# Fitting a minibinder to a helical patch on a bacterial methylase

The surface covered by this binder was a helical patch on a bacterial methylase, where a tyrosine, a phenylalanine and a tryptophan lay together between charged side chains. A script introduced mutations into the 74-residue, three-helix minibinder, and each mutant was compared with the best design so far, called the baseline. All structures and outcomes here are predictions from a modelled interface, not measurements.

Target sequence: MKNFSQACENNKKPILEILKIVLKGPGEVLEIGSGSGQHVLYFGEHLPHLNWQPTELPAGISALRDNLSAAPLENILMPRVLDVCQYPWPISSVASIFTANTLHIMAWPDVRHFFKGVGRVLNPNGLLCIYGPFRYSGNYTSESNAYFDRWLKERNPASGIRNFEDVNFLAQEQGLELLHDYSMPANNQLIIWELRHSLMKNLPAC

Starting binder: MTDKERAEELLEEILEEFNAFLAENGYDIEVSMSELREEMSKGDLIEEYMGSDPDSFSVEDLEAVLEFIRKLRS

The two are predicted to dock like this:
């Protein structure tokens, strides 16, 4: 498998247990930053009522396509290129969005673009599911996360573990309300928002 | 086993453990031995050795680095 991730193997089961609870109904799930496709393959197999739309940046798309074509599932769609900063997104409407280990890698302006895109494509009452490390009121949840944050910032000053309150503010600007914040292995969270009101999704022509 | 041979083994274990730590945190790119040596030289793993060449570290120093990384993963 190209671009294999040990993190995906370690976290796929704990994440699946939560997704079974929160993603019960049929619908399309957009995955932003599918990487190797290890998550979408595992979740597609165990959540057959959902249709998964995997995505990657141009640099990662052919490896993702190769991996998914080697283990085809009917409920996993052909991978699409998605850059959160390039509007309009190639996806117009989805029931849910899942992303893992993305917000701390991208620069903060790109996090803003991510939430604007979510607000445009997520259906009313749809769920946004974000997995990764977070800070709370400026504090780390572990010394391990504190070290990792310094590592990230030394390599790219625009990267870093995000403060939950700042992320939640961006979510609220799009009409998302916090539903759950699950503590996960390896000092990570799986945070679930629900879209209560879409602000900009389908404005009618005046 | 010589101290030099033990030190080489420890550097490989440190590299493996550090890449496992990064992977657990969703960092998809593996660090090379040269990149690890730069990180050790910055003192981020053991502050008292900031600016030092990892090849000059004692076996005891390398064991402390390995223990630190293992604590990060625990």

At the start, binder residues F18, F21 and L22 in helix 1 lay against the target's aromatic cluster of Y147, F148 and W151. Binder E35 in helix 2 paired with target R155, while F68 and L72 in helix 3 leaned on target Y147.

## Helix 1 and the adjoining loop

The first mutant changed E to Q at position 24 and G to W at position 26, and the modelled interaction stayed about the same. Position 24, in helix 1, only grazed the target either way. The new loop tryptophan reached target I105, W151 and L152, but binder Y27 lost its hold on F148 and L152. Gains and losses may have cancelled, and the starting design remained the baseline.

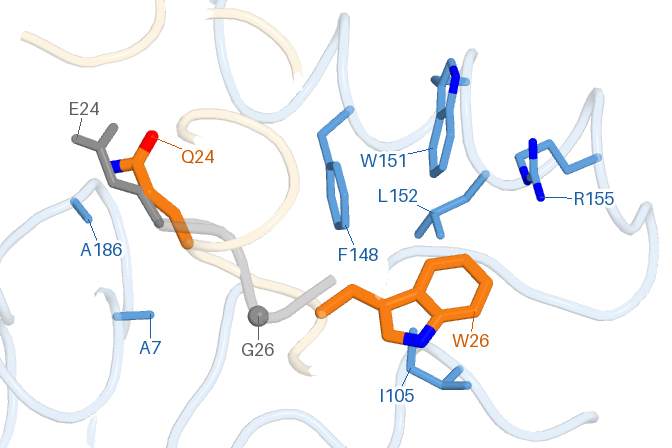
G to W at 26 and E to Q at 24 near target A7, I105, W151 and L152, with old side chains gray, new ones orange and target residues blue. The close-ups each come from a single predicted structure, whose polar contacts are dashed; some don't hold up in repeat predictions, and the text doesn't count them.

Changing F to E at position 18 and Y to I at position 27 made the modelled interaction much stronger. F18 had touched target Y147 and W151, whereas the glutamate stayed against Y147 and hydrogen-bonded to it. In the loop, isoleucine kept the contact with target F148 and traded L152 for W151. A polar partner for the tyrosine and a compact hydrophobic neighbour for the rings could both have helped. This pair became the baseline.

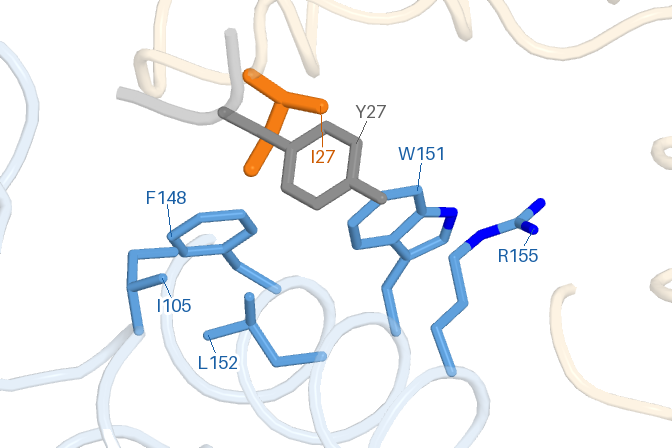
Y to I at 27 beside target F148, W151 and L152.

With E to F at position 24, D to I at position 28 and L to V at position 45, the modelled interaction became much weaker. The two acidic residues had only brushed the target, and loop residue L45 had rested on target Y147. The mutant could not be placed reliably, so its contacts offered no explanation.

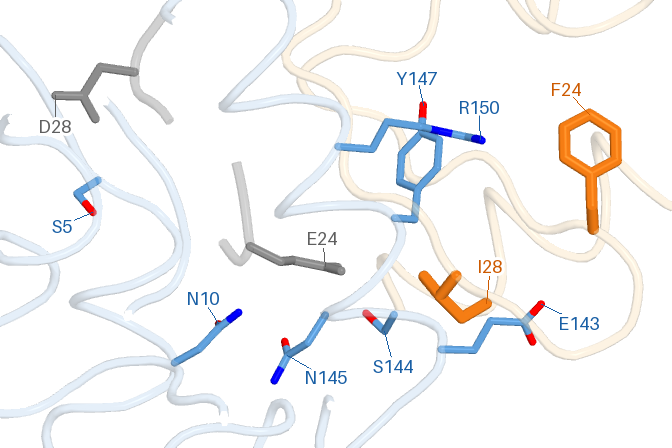
E to F at 24 and D to I at 28, overlaid on the baseline pose, with target S5, N10 and Y147.

A much weaker modelled interaction also followed L to F at position 22, E to N at position 24 and G to E at position 43. Binder L22 had sat against target F148 and W151, while loop residue G43 had no lasting partner. A rigid ring at 22 may have crowded the cluster, but there was no dependable pose to check.

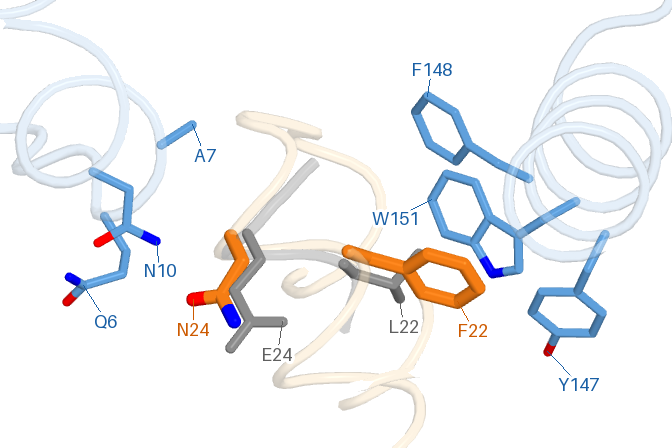
L to F at 22 and E to N at 24, overlaid on the baseline pose near target A7, F148 and W151.

## Around helix 3

Swapping S to T at position 58 left the modelled interaction essentially unchanged. Neither of these similar side chains made steady contact with the target from this loop, and the serine stayed.

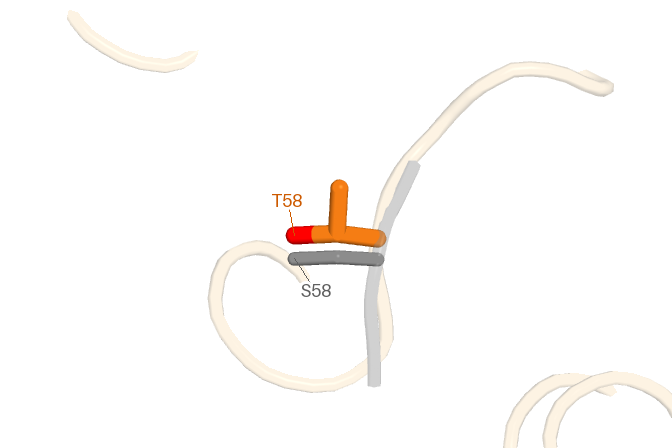
S to T at 58, with no target residue near enough to draw.

The modelled interaction grew stronger with D to S at position 28 and K to R at position 71. Serine gave up the aspartate's faint contacts near the target's N-terminus. In helix 3, where lysine had lacked a steady partner, arginine formed a salt bridge with target E143, perhaps helped by its broad charged tip. The bridge was a plausible cause, though neither mutation was tested alone. Both were carried forward.

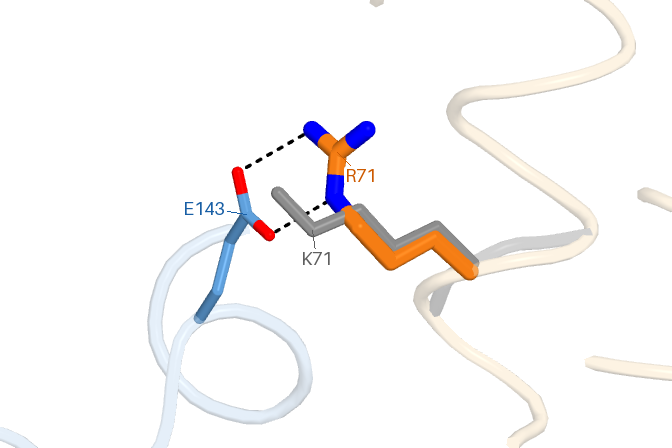
K to R at 71 beside target E143.

Next came I to D at position 27, K to D at position 42 and L to S at position 72, which greatly weakened the modelled interaction. Binder I27 had covered target F148 and W151, K42 had paired with E154, and L72 had lain across E143, S144 and Y147. No trustworthy pose emerged, but losing hydrophobic packing and reversing a paired charge could each have been costly.

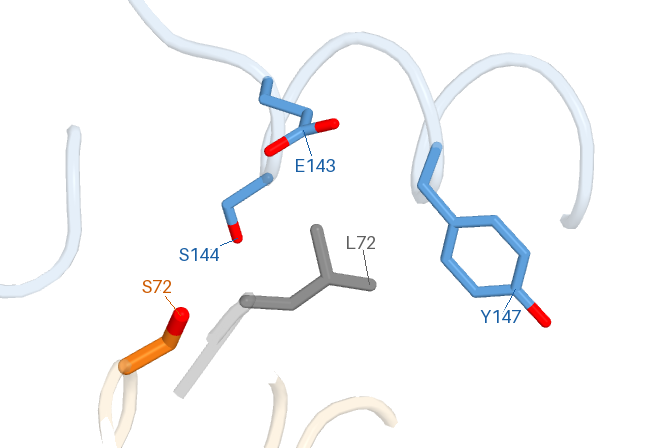
L to S at 72, overlaid on the baseline pose near target E143, S144 and Y147.

## The aromatic cluster and its acidic neighbour

Combining G to V at position 26 with I to W at position 27 left the modelled interaction far weaker. Glycine had skimmed target A7, and isoleucine had fitted against F148 and W151. The mutant's placement was uncertain. Extra bulk or reduced loop flexibility may have mattered, although position 26 had accepted tryptophan in the starting design.

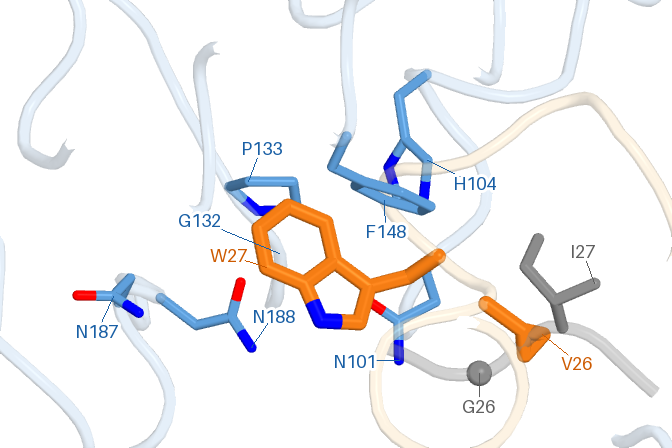
I to W at 27 and G to V at 26, overlaid on the baseline pose near target H104, P133 and F148.

On its own, E to W at position 18 made the modelled interaction much weaker. Tryptophan settled against target W151, and the glutamate's hydrogen bond to Y147 disappeared. Binder F21 and L45 also came away from Y147. A new salt bridge between binder D44 and target R150 apparently could not make up for those losses.

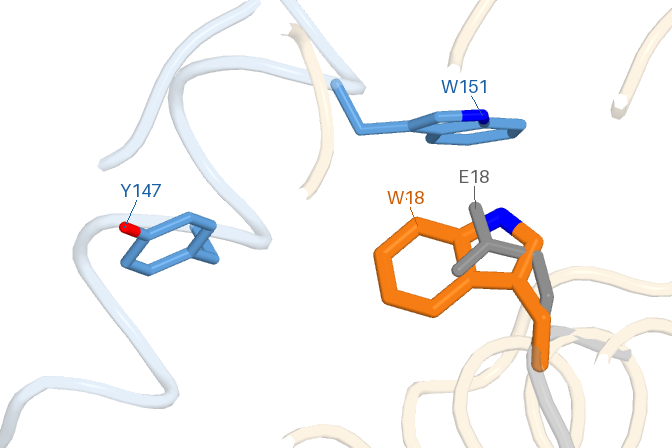
E to W at 18 with target Y147 and W151.

The modelled interaction also weakened sharply with R to E at position 71. Arginine's salt bridge partner had been target E143, so the mutation probably set two negative charges against each other. No reliable complex was available to confirm that.

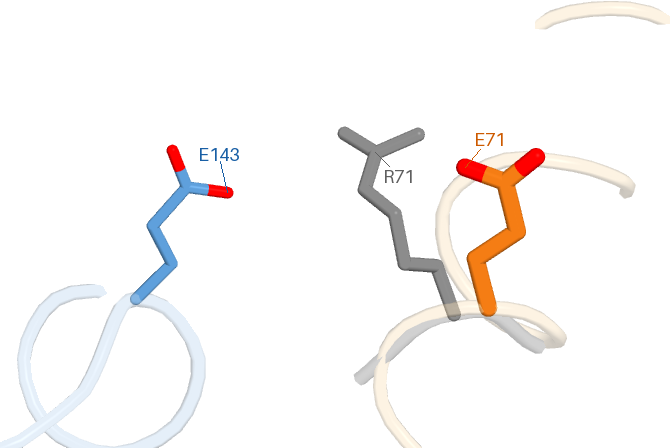
R to E at 71 with target E143.

A mutant carrying E to Y at position 18 and A to M at position 23 had a much weaker modelled interaction. Tyrosine hydrogen-bonded to both target Y147 and W151. Methionine touched target Q6, replacing alanine's backbone hydrogen bond with A7. Elsewhere, binder L22, V31 and E35 lost contact with target F148, W151 and R155, respectively, suggesting that local gains came at the expense of the wider fit.

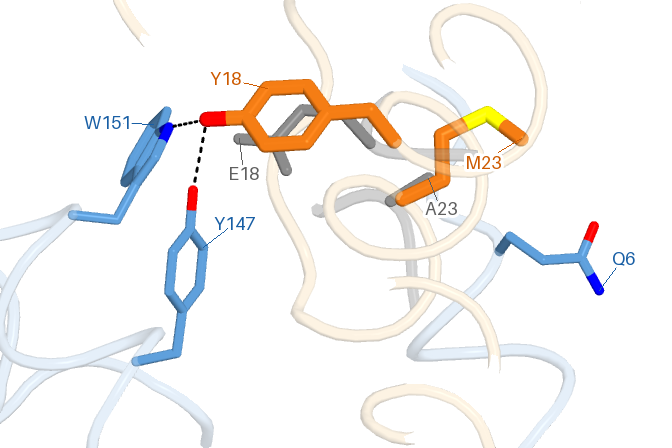
E to Y at 18 and A to M at 23 with target Q6, Y147 and W151.

## Helix 2 and the loop beyond it

A single change, D to M at position 44, strengthened the modelled interaction. The aspartate had sat near the like charge of target E154. Methionine instead nestled against R150, W151 and E154, and binder K42 and G43 gained backbone hydrogen bonds to R150. A neutral, flexible side chain probably relieved repulsion while adding packing. M44 joined the baseline.

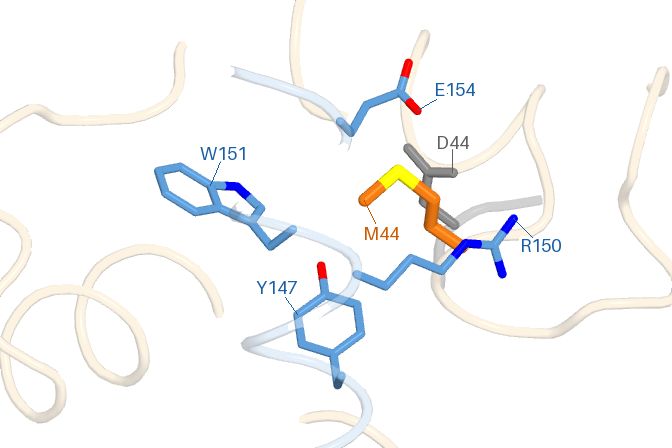
D to M at 44 among target Y147, R150, W151 and E154.

Together, I to V at position 27, E to D at position 35 and M to W at position 44 gave a weaker modelled interaction. Valine and tryptophan kept their predecessors' packing partners, and a backbone hydrogen bond to target R150 appeared at binder position 44 as one vanished at 42. The shorter aspartate lost the salt bridge to target R155, making it a reasonable but unproven suspect.

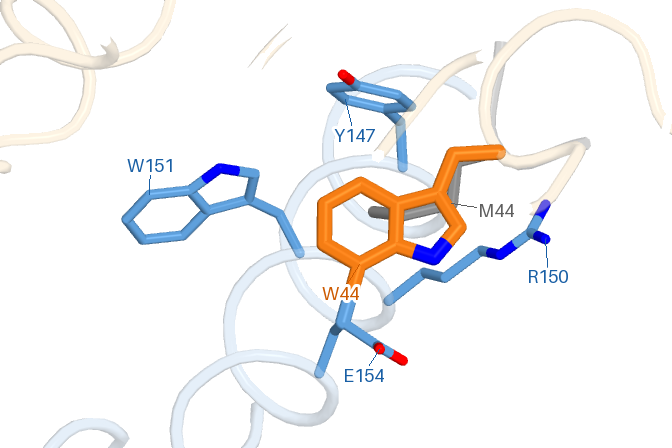
M to W at 44 among target Y147, R150, W151 and E154.

The modelled interaction got stronger with L to I at position 45, Y to T at position 49 and E to A at position 67. Isoleucine preserved the contact with target Y147. Backbone hydrogen bonds to target R150 moved from binder K42 and G43 to M44 and I45, though M44 stopped packing against that arginine. Positions 49 and 67 had no steady target contact before or after. The loop may have seated better, but no single mutation could be credited, and all three were kept.

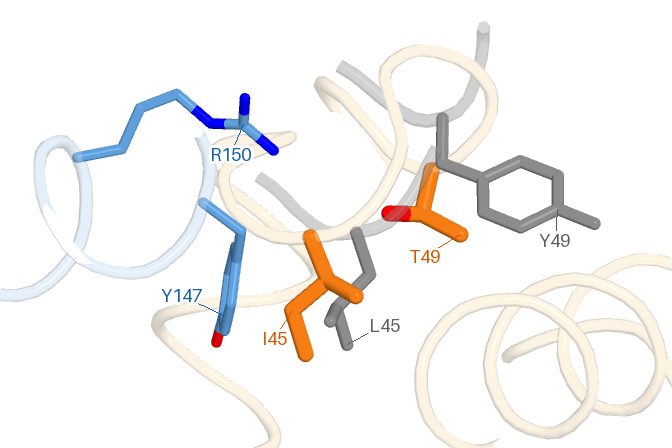
L to I at 45 and Y to T at 49 with target Y147 and R150.

## The charged ends of the patch

Mutating E to V at position 35 and L to H at position 72 weakened the modelled interaction greatly. Valine could not replace the salt bridge to target R155, and histidine may have fitted poorly where leucine had met E143, S144 and Y147. Without a credible pose, both explanations remained tentative.

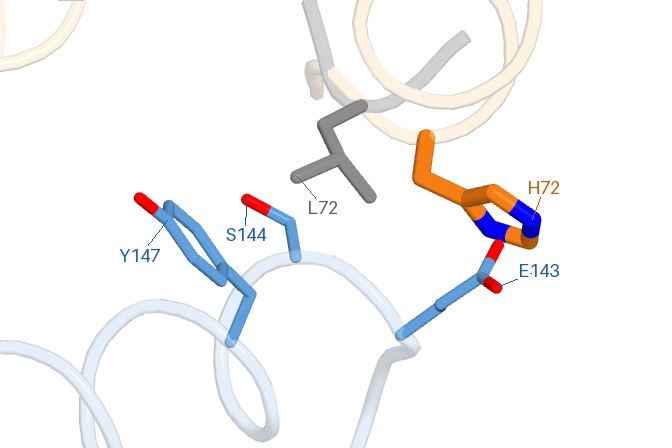
L to H at 72, overlaid on the baseline pose near target E143, S144 and Y147.

After R to Y at position 71, the modelled interaction held roughly steady. Tyrosine replaced the salt bridge to target E143 with a hydrogen bond and packing, while binder F68 lost touch with E143 and Y147. The exchange appeared about even, and the baseline kept arginine.

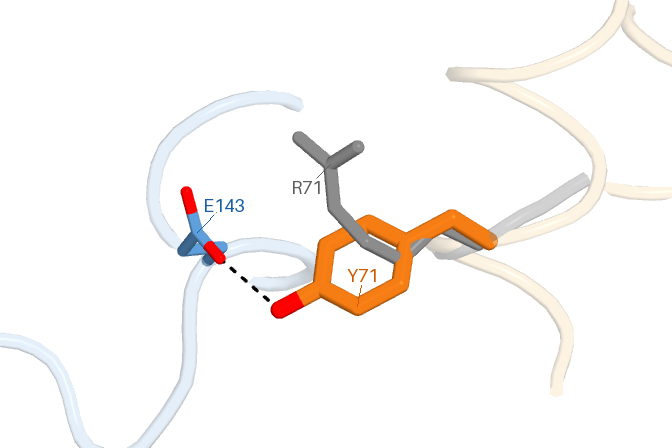
R to Y at 71 beside target E143.

Changing V to E at position 31 produced a much weaker modelled interaction. This loop valine had rested against target W151. Glutamate hydrogen-bonded to W151 and formed a salt bridge with R155, but neither it nor binder M44 now packed against the tryptophan. The polar contacts probably did not repay the lost hydrophobic cover.

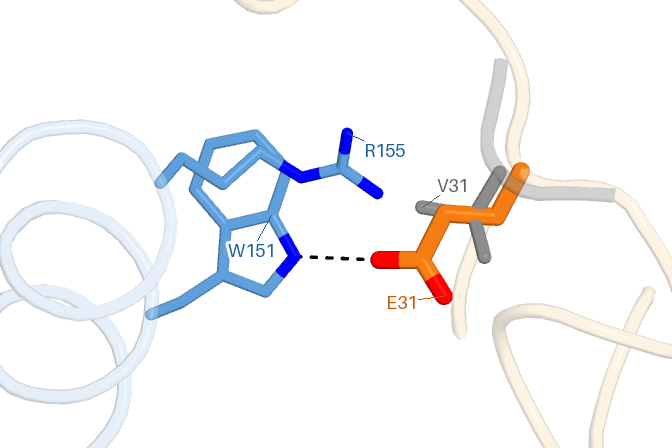
V to E at 31 with target W151 and R155.

## The whole interface

The best design was the baseline established by the mutations at 45, 49 and 67, and its modelled interaction was much stronger than the starting binder's, with a confidently predicted interface. It differed from the start by carrying E18, I27, S28, M44, I45, T49, A67 and R71.

Final binder: MTDKERAEELLEEILEEENAFLAENGISIEVSMSELREEMSKGMIIEETMGSDPDSFSVEDLEAVLAFIRRLRS

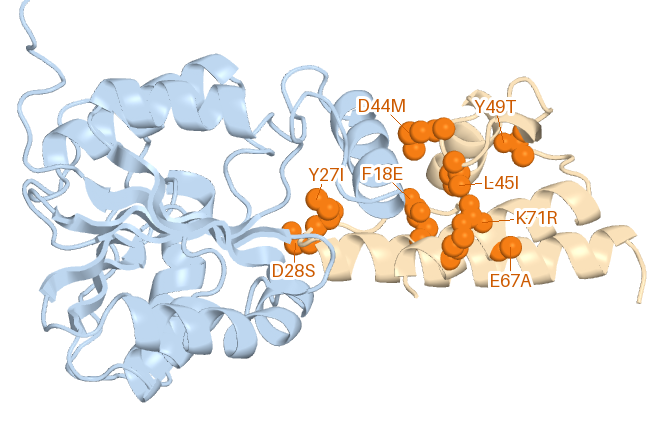
The final complex, with the target pale blue, the binder pale orange and side chains that differ from the start as orange spheres.

Against this target, the predictions favored hydrophobic cover for Y147, F148 and W151, supplied by binder F21, L22, I27, V31, M44, I45, F68 and L72. They preferred glutamate at binder position 18, hydrogen-bonded to target Y147, and methionine over aspartate at 44. Backbone hydrogen bonds tied binder A23 to target A7, and binder M44 and I45 to target R150.

Around that core, the favored design matched charges: binder E35 and E39 with target R155, K42 with E154, and R71 with E143, where tyrosine served about as well. The clearest things to avoid, according to the predictions, were tryptophan at binder position 18 and acidic side chains at 31, 44 or 71. Replacing L22, I27, E35 or L72 was also disfavored, though only ever tested alongside other mutations.